# Antibody Recognition of a Microviridae Nonstructural Protein

Target, a nonstructural protein from Microviridae sp.: MVLNAYSIYDVKAANYRTPFFCSTNGMATRMFSDLAADQQSIVFKHPDDFKLYFIGTFDDYSGELDRVNVPEFLATASDFMAKA

Starting antibody Fv, with VH and VL each numbered sequentially: VH: EVQLVESGGGLVQPGGSLRLSCATSGFTFSKNAMSWVRQPPGKALEWLGFIQSEAQSGTTEYSASVKGRFSISRDNSQSILYLQMNTLRAEDSATYYCARLNKNNEEALYWGQGTSVTVSS VL: DIVMTQSPSSLAVSAGEKVTMSCKSSQSLSSSGYKINWLAWYQQKPGQSPKLLIYWASKRHSGVPDRFTGSGSGTDFTLTINGVQAEDLAVYYCKQSYDGHTFGGGTKLELK

Structure prediction before any mutation:
Amino acid sequence: MVLNAYSIYDVKAANYRTPFFCSTNGMATRMFSDLAADQQSIVFKHPDDFKLYFIGTFDDYSGELDRVNVPEFLATASDFMAKA
Amino acid sequence: EVQLVESGGGLVQPGGSLRLSCATSGFTFSKNAMSWVRQPPGKALEWLGFIQSEAQSGTTEYSASVKGRFSISRDNSQSILYLQMNTLRAEDSATYYCARLNKNNEEALYWGQGTSVTVSS
Amino acid sequence: DIVMTQSPSSLAVSAGEKVTMSCKSSQSLSSSGYKINWLAWYQQKPGQSPKLLIYWASKRHSGVPDRFTGSGSGTDFTLTINGVQAEDLAVYYCKQSYDGHTFGGGTKLELK
């Protein structure tokens, strides 16, 4: 089974956090949106500074890990905030 | 301008097969997830499945109603999406739409005009 | 499997009226009450392909007039049209994307 690899980019720290794996962009976006809704998280506190990217794939049958050449942007945490 | 044009619909007998095509233009096809959705005459929309981008190995998912009978594929060099429909049944009669999905919410942003499939003896 | 139930199946209105239609899911469409609800609304005018109106229960897609308002959470969702116009006559479908993808049966909006 091929899994997609994702990471959250911290704009202020200028780095990517430890990657995580999901089967689809929708599942990764749900996990990221849940983090953005957690009032204890720095993502909730600074939602414009955290960005979700797709960064590669992992095949759990072969053990093969493949990166994309350029991380693909999916969402900024502020995208999940309600608008007036 | 984003365009999606389905073709390949027609009349087919039960147990038959049919391949639908969705020709795309106006966007980078290989970077986008695509979906098929159908609508029987006078009835609700039904999601059939989707295929992920080239970078995501074109991984597919299917609804339970068509899993094992239908297959979604893509030709990234020609920017064409396909739906292979096997073992067709009368309940598969519908208008079939292709759609380009939003990258993060997976909702269908762009739809083709549809192609009609009729399965009858 | 998540079942989506829309009501009413049809309704008739006069231009300028406020319209409300319901979508109910058999399971919660969010992991908690404060998180994103994975529900969308689509509009299908006669003879046309569907168009996305609302995603994440309440966020309007680009270009959708602000008379369309999505609300609700968990299992109960509402589409409201404030001041119906003639071009709004259509069938409206809700769709969940929390576990797989499932459309509701639709609500047909007609002119009195």

All structures and mutation outcomes here are inferred from computation rather than measured.

## 1. VH Q56->V, VH N104->W and VL W38->Q

With VH Q56->V, VH N104->W and VL W38->Q, the candidate ranks far lower than the starting design, which remains the baseline. Originally, VH Q56 hydrogen-bonds to target N25, VH N104 bonds to the backbone of target L74, and VL W38 lies against target T29 and R30. Removing two amides and a broad ring plausibly disrupts all three sites, but the new complex is too uncertain to separate their effects.

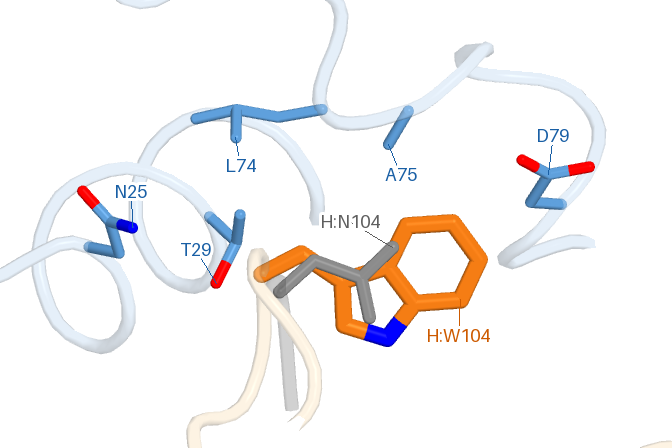
VH N104->W, with the old side chain gray, the new one orange, and target T29 and L74 among the blue residues. Only one of the repeated predictions is pictured each time, with dashes for its possible hydrogen bonds; the discussion ignores those that don't recur across predictions.

## 2. VH E106->S and VL Y98->H

Pairing VH E106->S with VL Y98->H has a strongly negative predicted effect. In the baseline, the glutamate hydrogen-bonds to the backbone of target G26, and the tyrosine rests against target R30. Serine has less reach, and histidine offers a smaller, more polar ring. Either could matter, although no reliable arrangement emerges to show how.

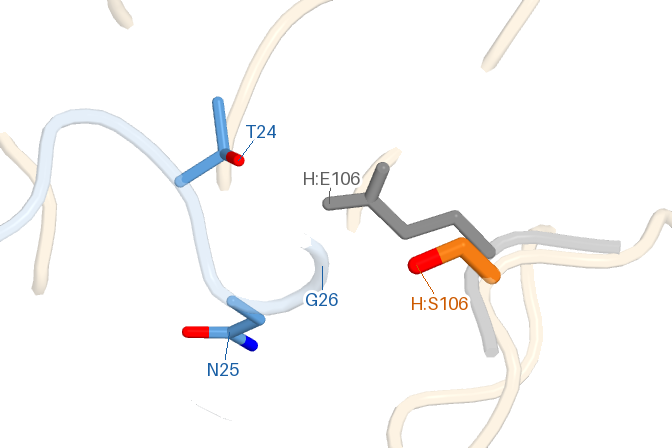
VH E106->S, superimposed on the baseline pose, near target T24, N25 and G26.

## 3. VH Q56->Y, VL S31->Q and VL I36->R

The combination of VH Q56->Y, VL S31->Q and VL I36->R ranks far lower. It replaces the hydrogen-bond partners of target N25 and D34, and puts a charge where VL I36 meets target S33 and F80. All three side chains grow, so crowding is possible, but the candidate cannot be placed on the target with confidence.

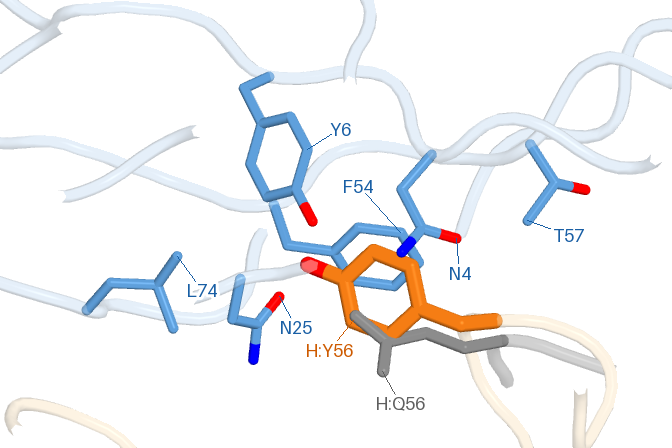
VH Q56->Y, superimposed on the baseline pose, near target N4, N25 and F54.

## 4. VL K35->L and VL I36->L

For VL K35->L with VL I36->L, the predicted effect is positive, and the candidate becomes the baseline. VL K35 lies against target D34, whereas its replacement contacts target A37, whose methyl group suits a nonpolar partner. VL L36 keeps the isoleucine's contacts with target S33 and F80. A better hydrophobic fit along this helix is a reasonable inference, with the credit belonging to the pair.

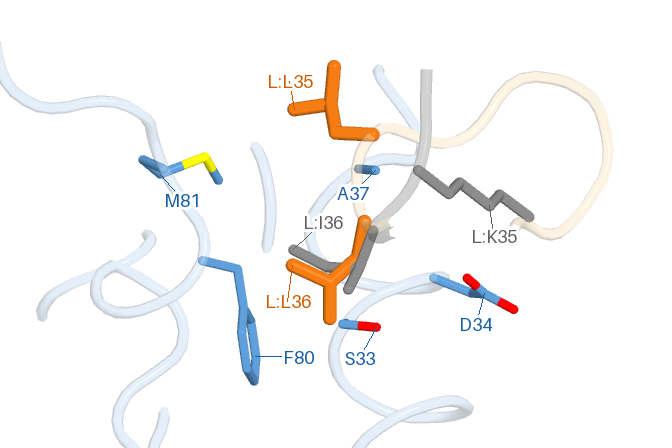
VL K35->L and I36->L beside target S33, D34, A37 and F80.

## 5. VH E106->L, VL L36->I and VL Y98->F

A candidate carrying VH E106->L, VL L36->I and VL Y98->F ranks lower. VH L106 still touches target G26 but cannot accept a hydrogen bond from its backbone. VL I36 keeps target F80 and loses S33, while VL F98 preserves both interactions with target R30. The contacts point toward the first two mutations without distinguishing between them.

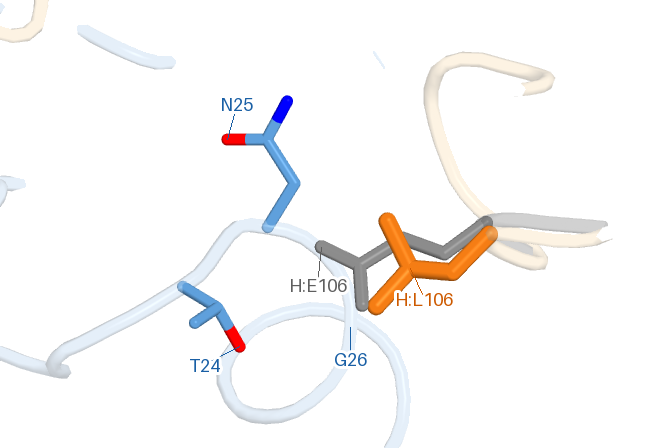
VH E106->L near target T24, N25 and G26.

## 6. VH E106->L

On its own, VH E106->L has a negative predicted effect. Contact with target G26 again survives while the hydrogen bond disappears. Backbone NH groups near the start of a helix often lack internal partners, so a carboxylate probably serves this site better than a hydrocarbon.

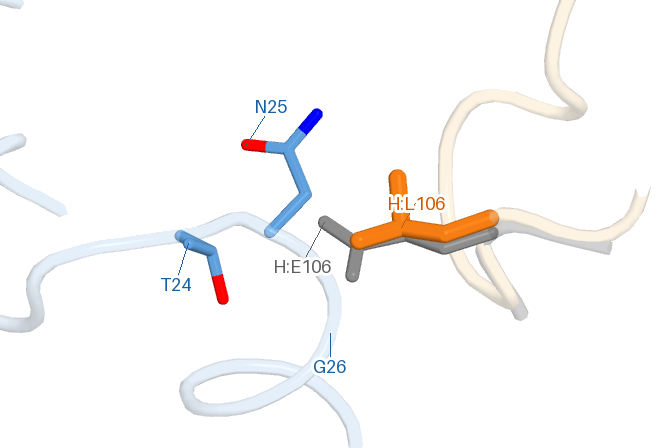
The single mutation VH E106->L beside target N25 and G26.

## 7. VH Q56->H, VH T59->V and VL Y34->L

Introducing VH Q56->H, VH T59->V and VL Y34->L makes the design rank far lower. In the baseline, VH Q56 fits against target N4 and F54 while bonding to N25, VH T59 only grazes target V2, and VL Y34 covers target A37. The glutamine has the most to lose, but the new geometry is too uncertain to establish a cause.

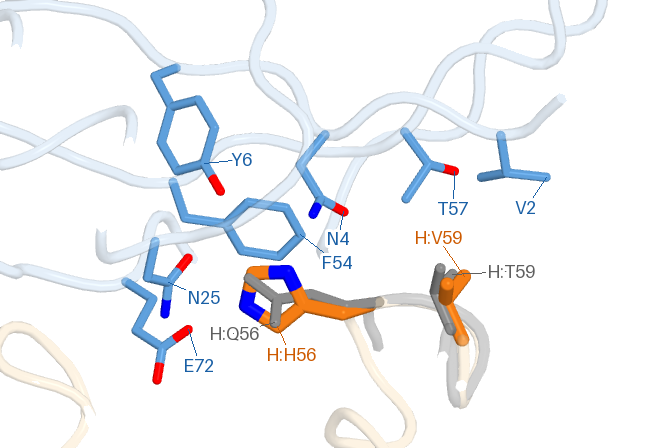
VH Q56->H and T59->V near target V2, N4, N25 and F54.

## 8. VH S57->T, VL Y34->L and VL L36->D

The predicted effect of VH S57->T, VL Y34->L and VL L36->D is strongly negative. The first two mutations retain their contacts with target V2 and A37, respectively. VL D36 forms a hydrogen bond to target S33 but gives up the leucine's packing against S33 and F80. A carboxylate is costly to strip of water, and the new bond probably cannot repay the loss of nonpolar contact.

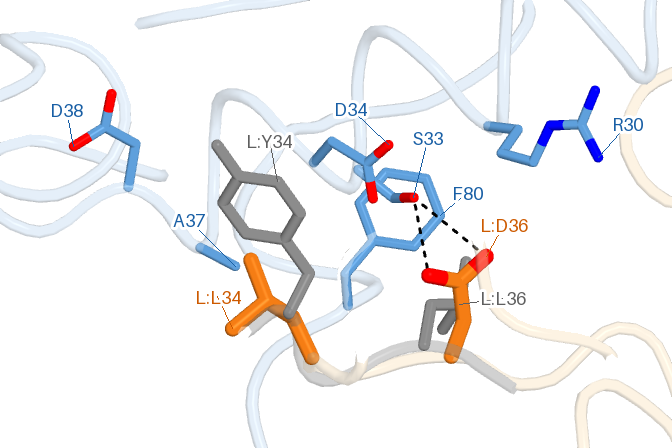
VL Y34->L and L36->D near target S33, A37 and F80.

## 9. VH K103->G and VH N104->S

After VH K103->G and VH N104->S, the candidate ranks far lower. Their backbone hydrogen bonds to target N25 and T29 persist. However, the shorter serine loses the asparagine's packing against target T29 and its bond to the backbone of target L74. Glycine may also loosen CDR-H3, so either mutation could contribute.

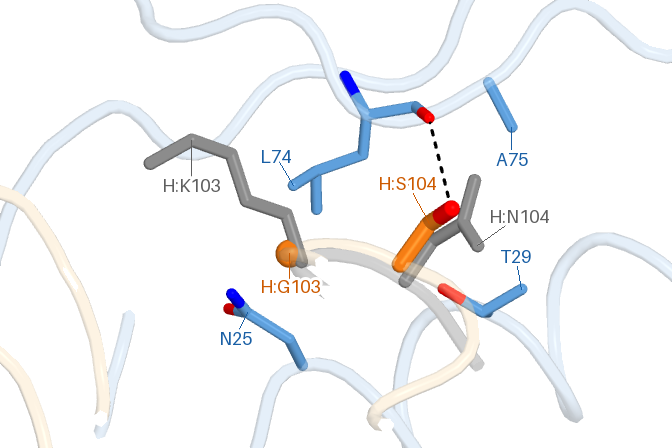
VH K103->G and N104->S near target N25, T29 and L74.

## 10. VL Y98->F

VL Y98->F alone leaves the ranking essentially unchanged, and the baseline keeps tyrosine. Both residues lie against target R30 and hydrogen-bond to it through their backbone. The tyrosine hydroxyl therefore appears dispensable.

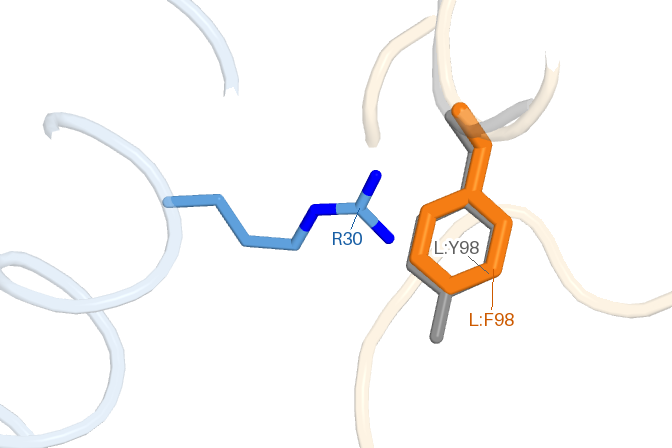
VL Y98->F beside target R30.

## 11. VH F50->T and VL Y98->H

Together, VH F50->T and VL Y98->H have a negative predicted effect. Threonine loses the phenylalanine's contact with target T24, and histidine keeps the backbone bond to target R30 without the ring packing. Nearby, VH Q52 loses its bonds to target N4 and S23, and VH N104 its packing against target T29. New bonds from VH Q56 to target N4 and VL S97 to target R30 apparently do not compensate.

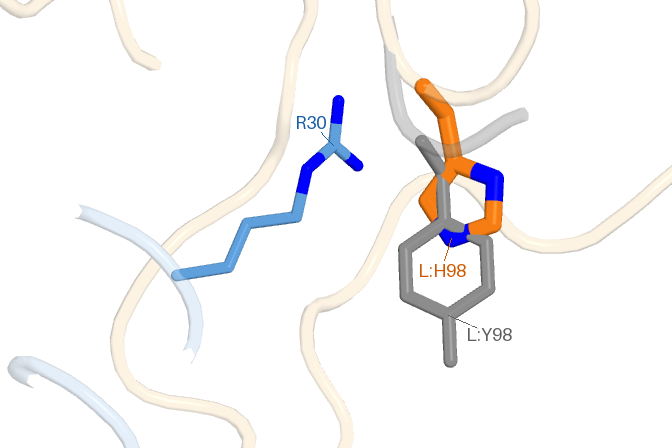
VL Y98->H beside target R30.

## 12. VH S57->K

With VH S57->K, the candidate ranks higher and is adopted as the baseline. Serine touches only target V2. Lysine keeps that contact, extends to target T57 and D66, and forms a salt bridge with D66. The gain belongs to this one mutation and probably reflects both the long aliphatic stem and the complementary charge at its tip.

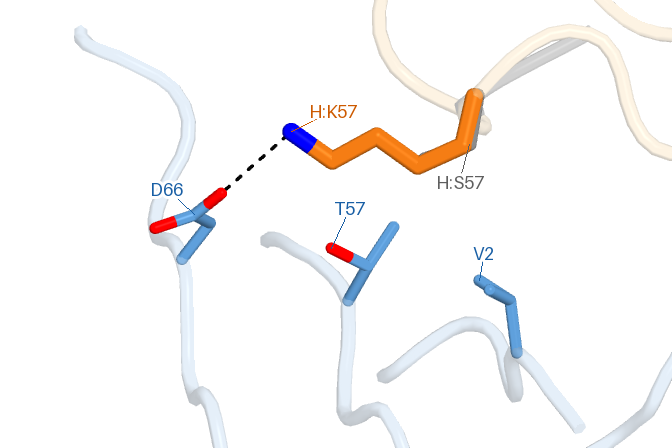
VH S57->K near target V2, T57 and D66.

## 13. VH K103->E and VH N104->H

Combining VH K103->E with VH N104->H gives a strongly negative predicted effect. VH E103 loses the backbone bond to target N25. Histidine retains the asparagine's hydrogen bonds but not its packing against target T29. Farther away, VL L35 loses contact with target M81, and VL K59 its bond to target D79, suggesting that changes in CDR-H3 can alter how the whole Fv sits.

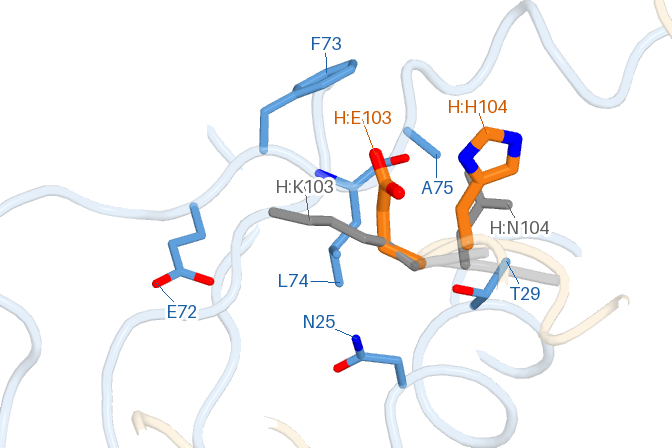
VH K103->E and N104->H near target N25, T29, E72 and L74.

## 14. VH A33->S, VL Y34->K and VL Y98->F

The candidate with VH A33->S, VL Y34->K and VL Y98->F ranks higher, and all three mutations enter the baseline. VH position 33 has no persistent target contact before or after, and VL F98 engages target R30 as tyrosine does. VL K34 gives up the packing against target D34 and A37, merely brushing D34.

These direct contacts do not explain the gain, which may come from neighbors settling differently. The VL S32 backbone now bonds to target D34, VL L35 reaches target A36, and VL W56 meets target T29.

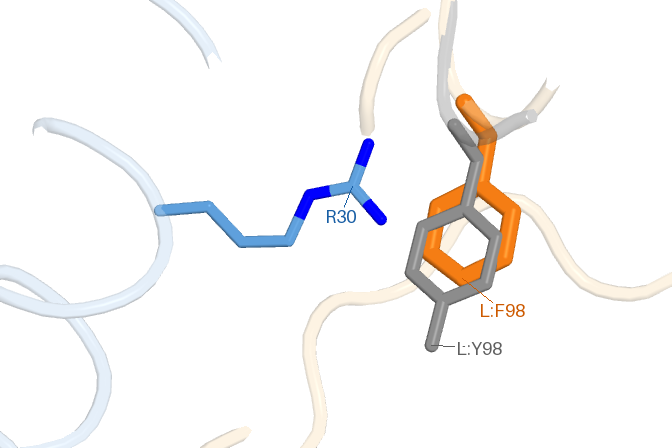
VL Y98->F next to target R30.

## 15. VH K57->S, VL L36->I and VL F98->Y

For the reversions VH K57->S, VL L36->I and VL F98->Y, the predicted effect is negative. Both VL positions keep their partners. VH S57 loses contact with target T57 and D66, salt bridge included, and VH E106 loses a bond to the backbone of target N25. Given candidate 12, removal of the lysine is the likeliest cause.

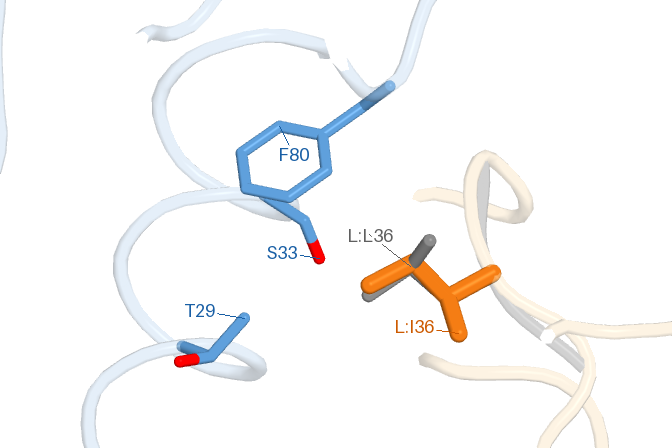
VL L36->I near target T29, S33 and F80.

## 16. VL L35->I, VL W56->T and VL S97->E

With VL L35->I, VL W56->T and VL S97->E, the design ranks lower. In the baseline, VL L35 nestles among target A36, A37, F80 and M81, while VL W56 spans target T29 and F80. Neither replacement holds a steady contact, and several interactions elsewhere lapse. VL E97 gains a backbone bond to target R30, which seems too little to offset the lost hydrophobic surface.

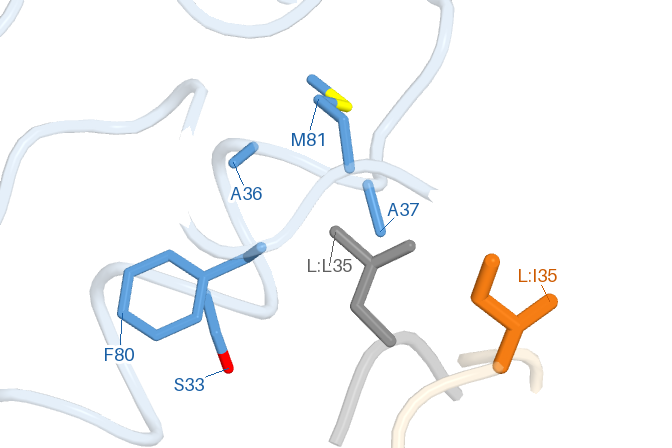
VL L35->I near target A36, A37, F80 and M81.

## 17. VH E106->S, VL L35->S and VL K59->R

The predicted effect of VH E106->S, VL L35->S and VL K59->R is roughly neutral, so the baseline stands. VH S106 loses the bonds to the backbone of target N25 and G26. VL S35 exchanges its nonpolar contacts for a hydrogen bond to target D34, which loses its bonds from VL S32 and G33. VL R59 keeps the bond to the backbone of target D79 and adds one to M81, though it approaches the like charge of target K83. The new bonds may offset the losses, but the contacts do not fully explain the tie.

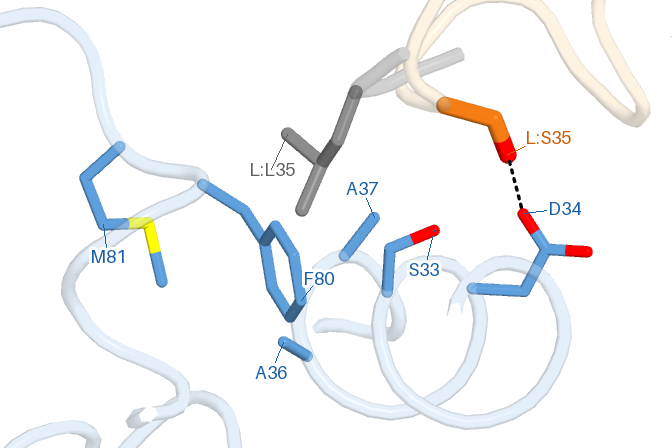
VL L35->S near target D34, A37, F80 and M81.

## What the predictions favor

Candidate 14 is the best design overall and ranks far higher than the start. It carries VH A33->S and S57->K, with VL Y34->K, K35->L, I36->L and Y98->F.

Final sequence: VH: EVQLVESGGGLVQPGGSLRLSCATSGFTFSKNSMSWVRQPPGKALEWLGFIQSEAQKGTTEYSASVKGRFSISRDNSQSILYLQMNTLRAEDSATYYCARLNKNNEEALYWGQGTSVTVSS VL: DIVMTQSPSSLAVSAGEKVTMSCKSSQSLSSSGKLLNWLAWYQQKPGQSPKLLIYWASKRHSGVPDRFTGSGSGTDFTLTINGVQAEDLAVYYCKQSFDGHTFGGGTKLELK

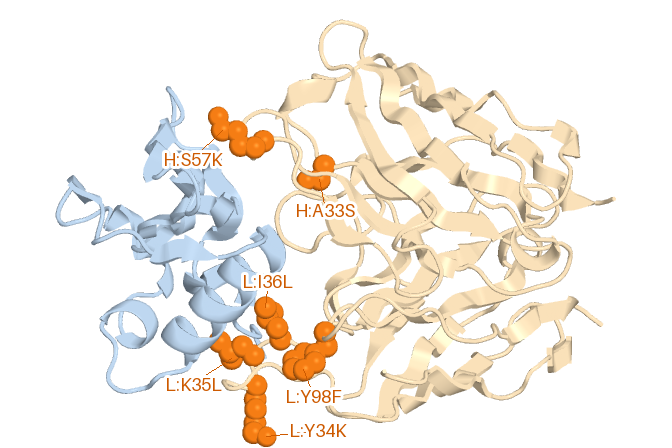
The final complex, with the target pale blue, the binder pale orange and the side chains that differ from the start as orange spheres.

On VH, the predictions favor polar side chains with sufficient reach. Single mutations support lysine at 57, facing target D66, and glutamate over leucine at 106, facing the backbone of target N25 and G26. Combined mutations suggest keeping VH Q56 against target N4, N25 and F54, VH K103 and N104 along target N25, T29 and L74, and VH F50 on target T24.

On VL, they mostly favor nonpolar surfaces: leucines at 35 and 36 and tryptophan at 56 around target F80, with W38 and either phenylalanine or tyrosine at 98 against target R30. Serines at VL 35 and VH 106 are tolerated in one combination, so those preferences are not absolute.

The changes to avoid, all judged from combinations, are a charge at VL 36, smaller replacements for the aromatic residues at VH 50 and VL 38, 56 and 98, and substitution of the amides at VH 56 and 104.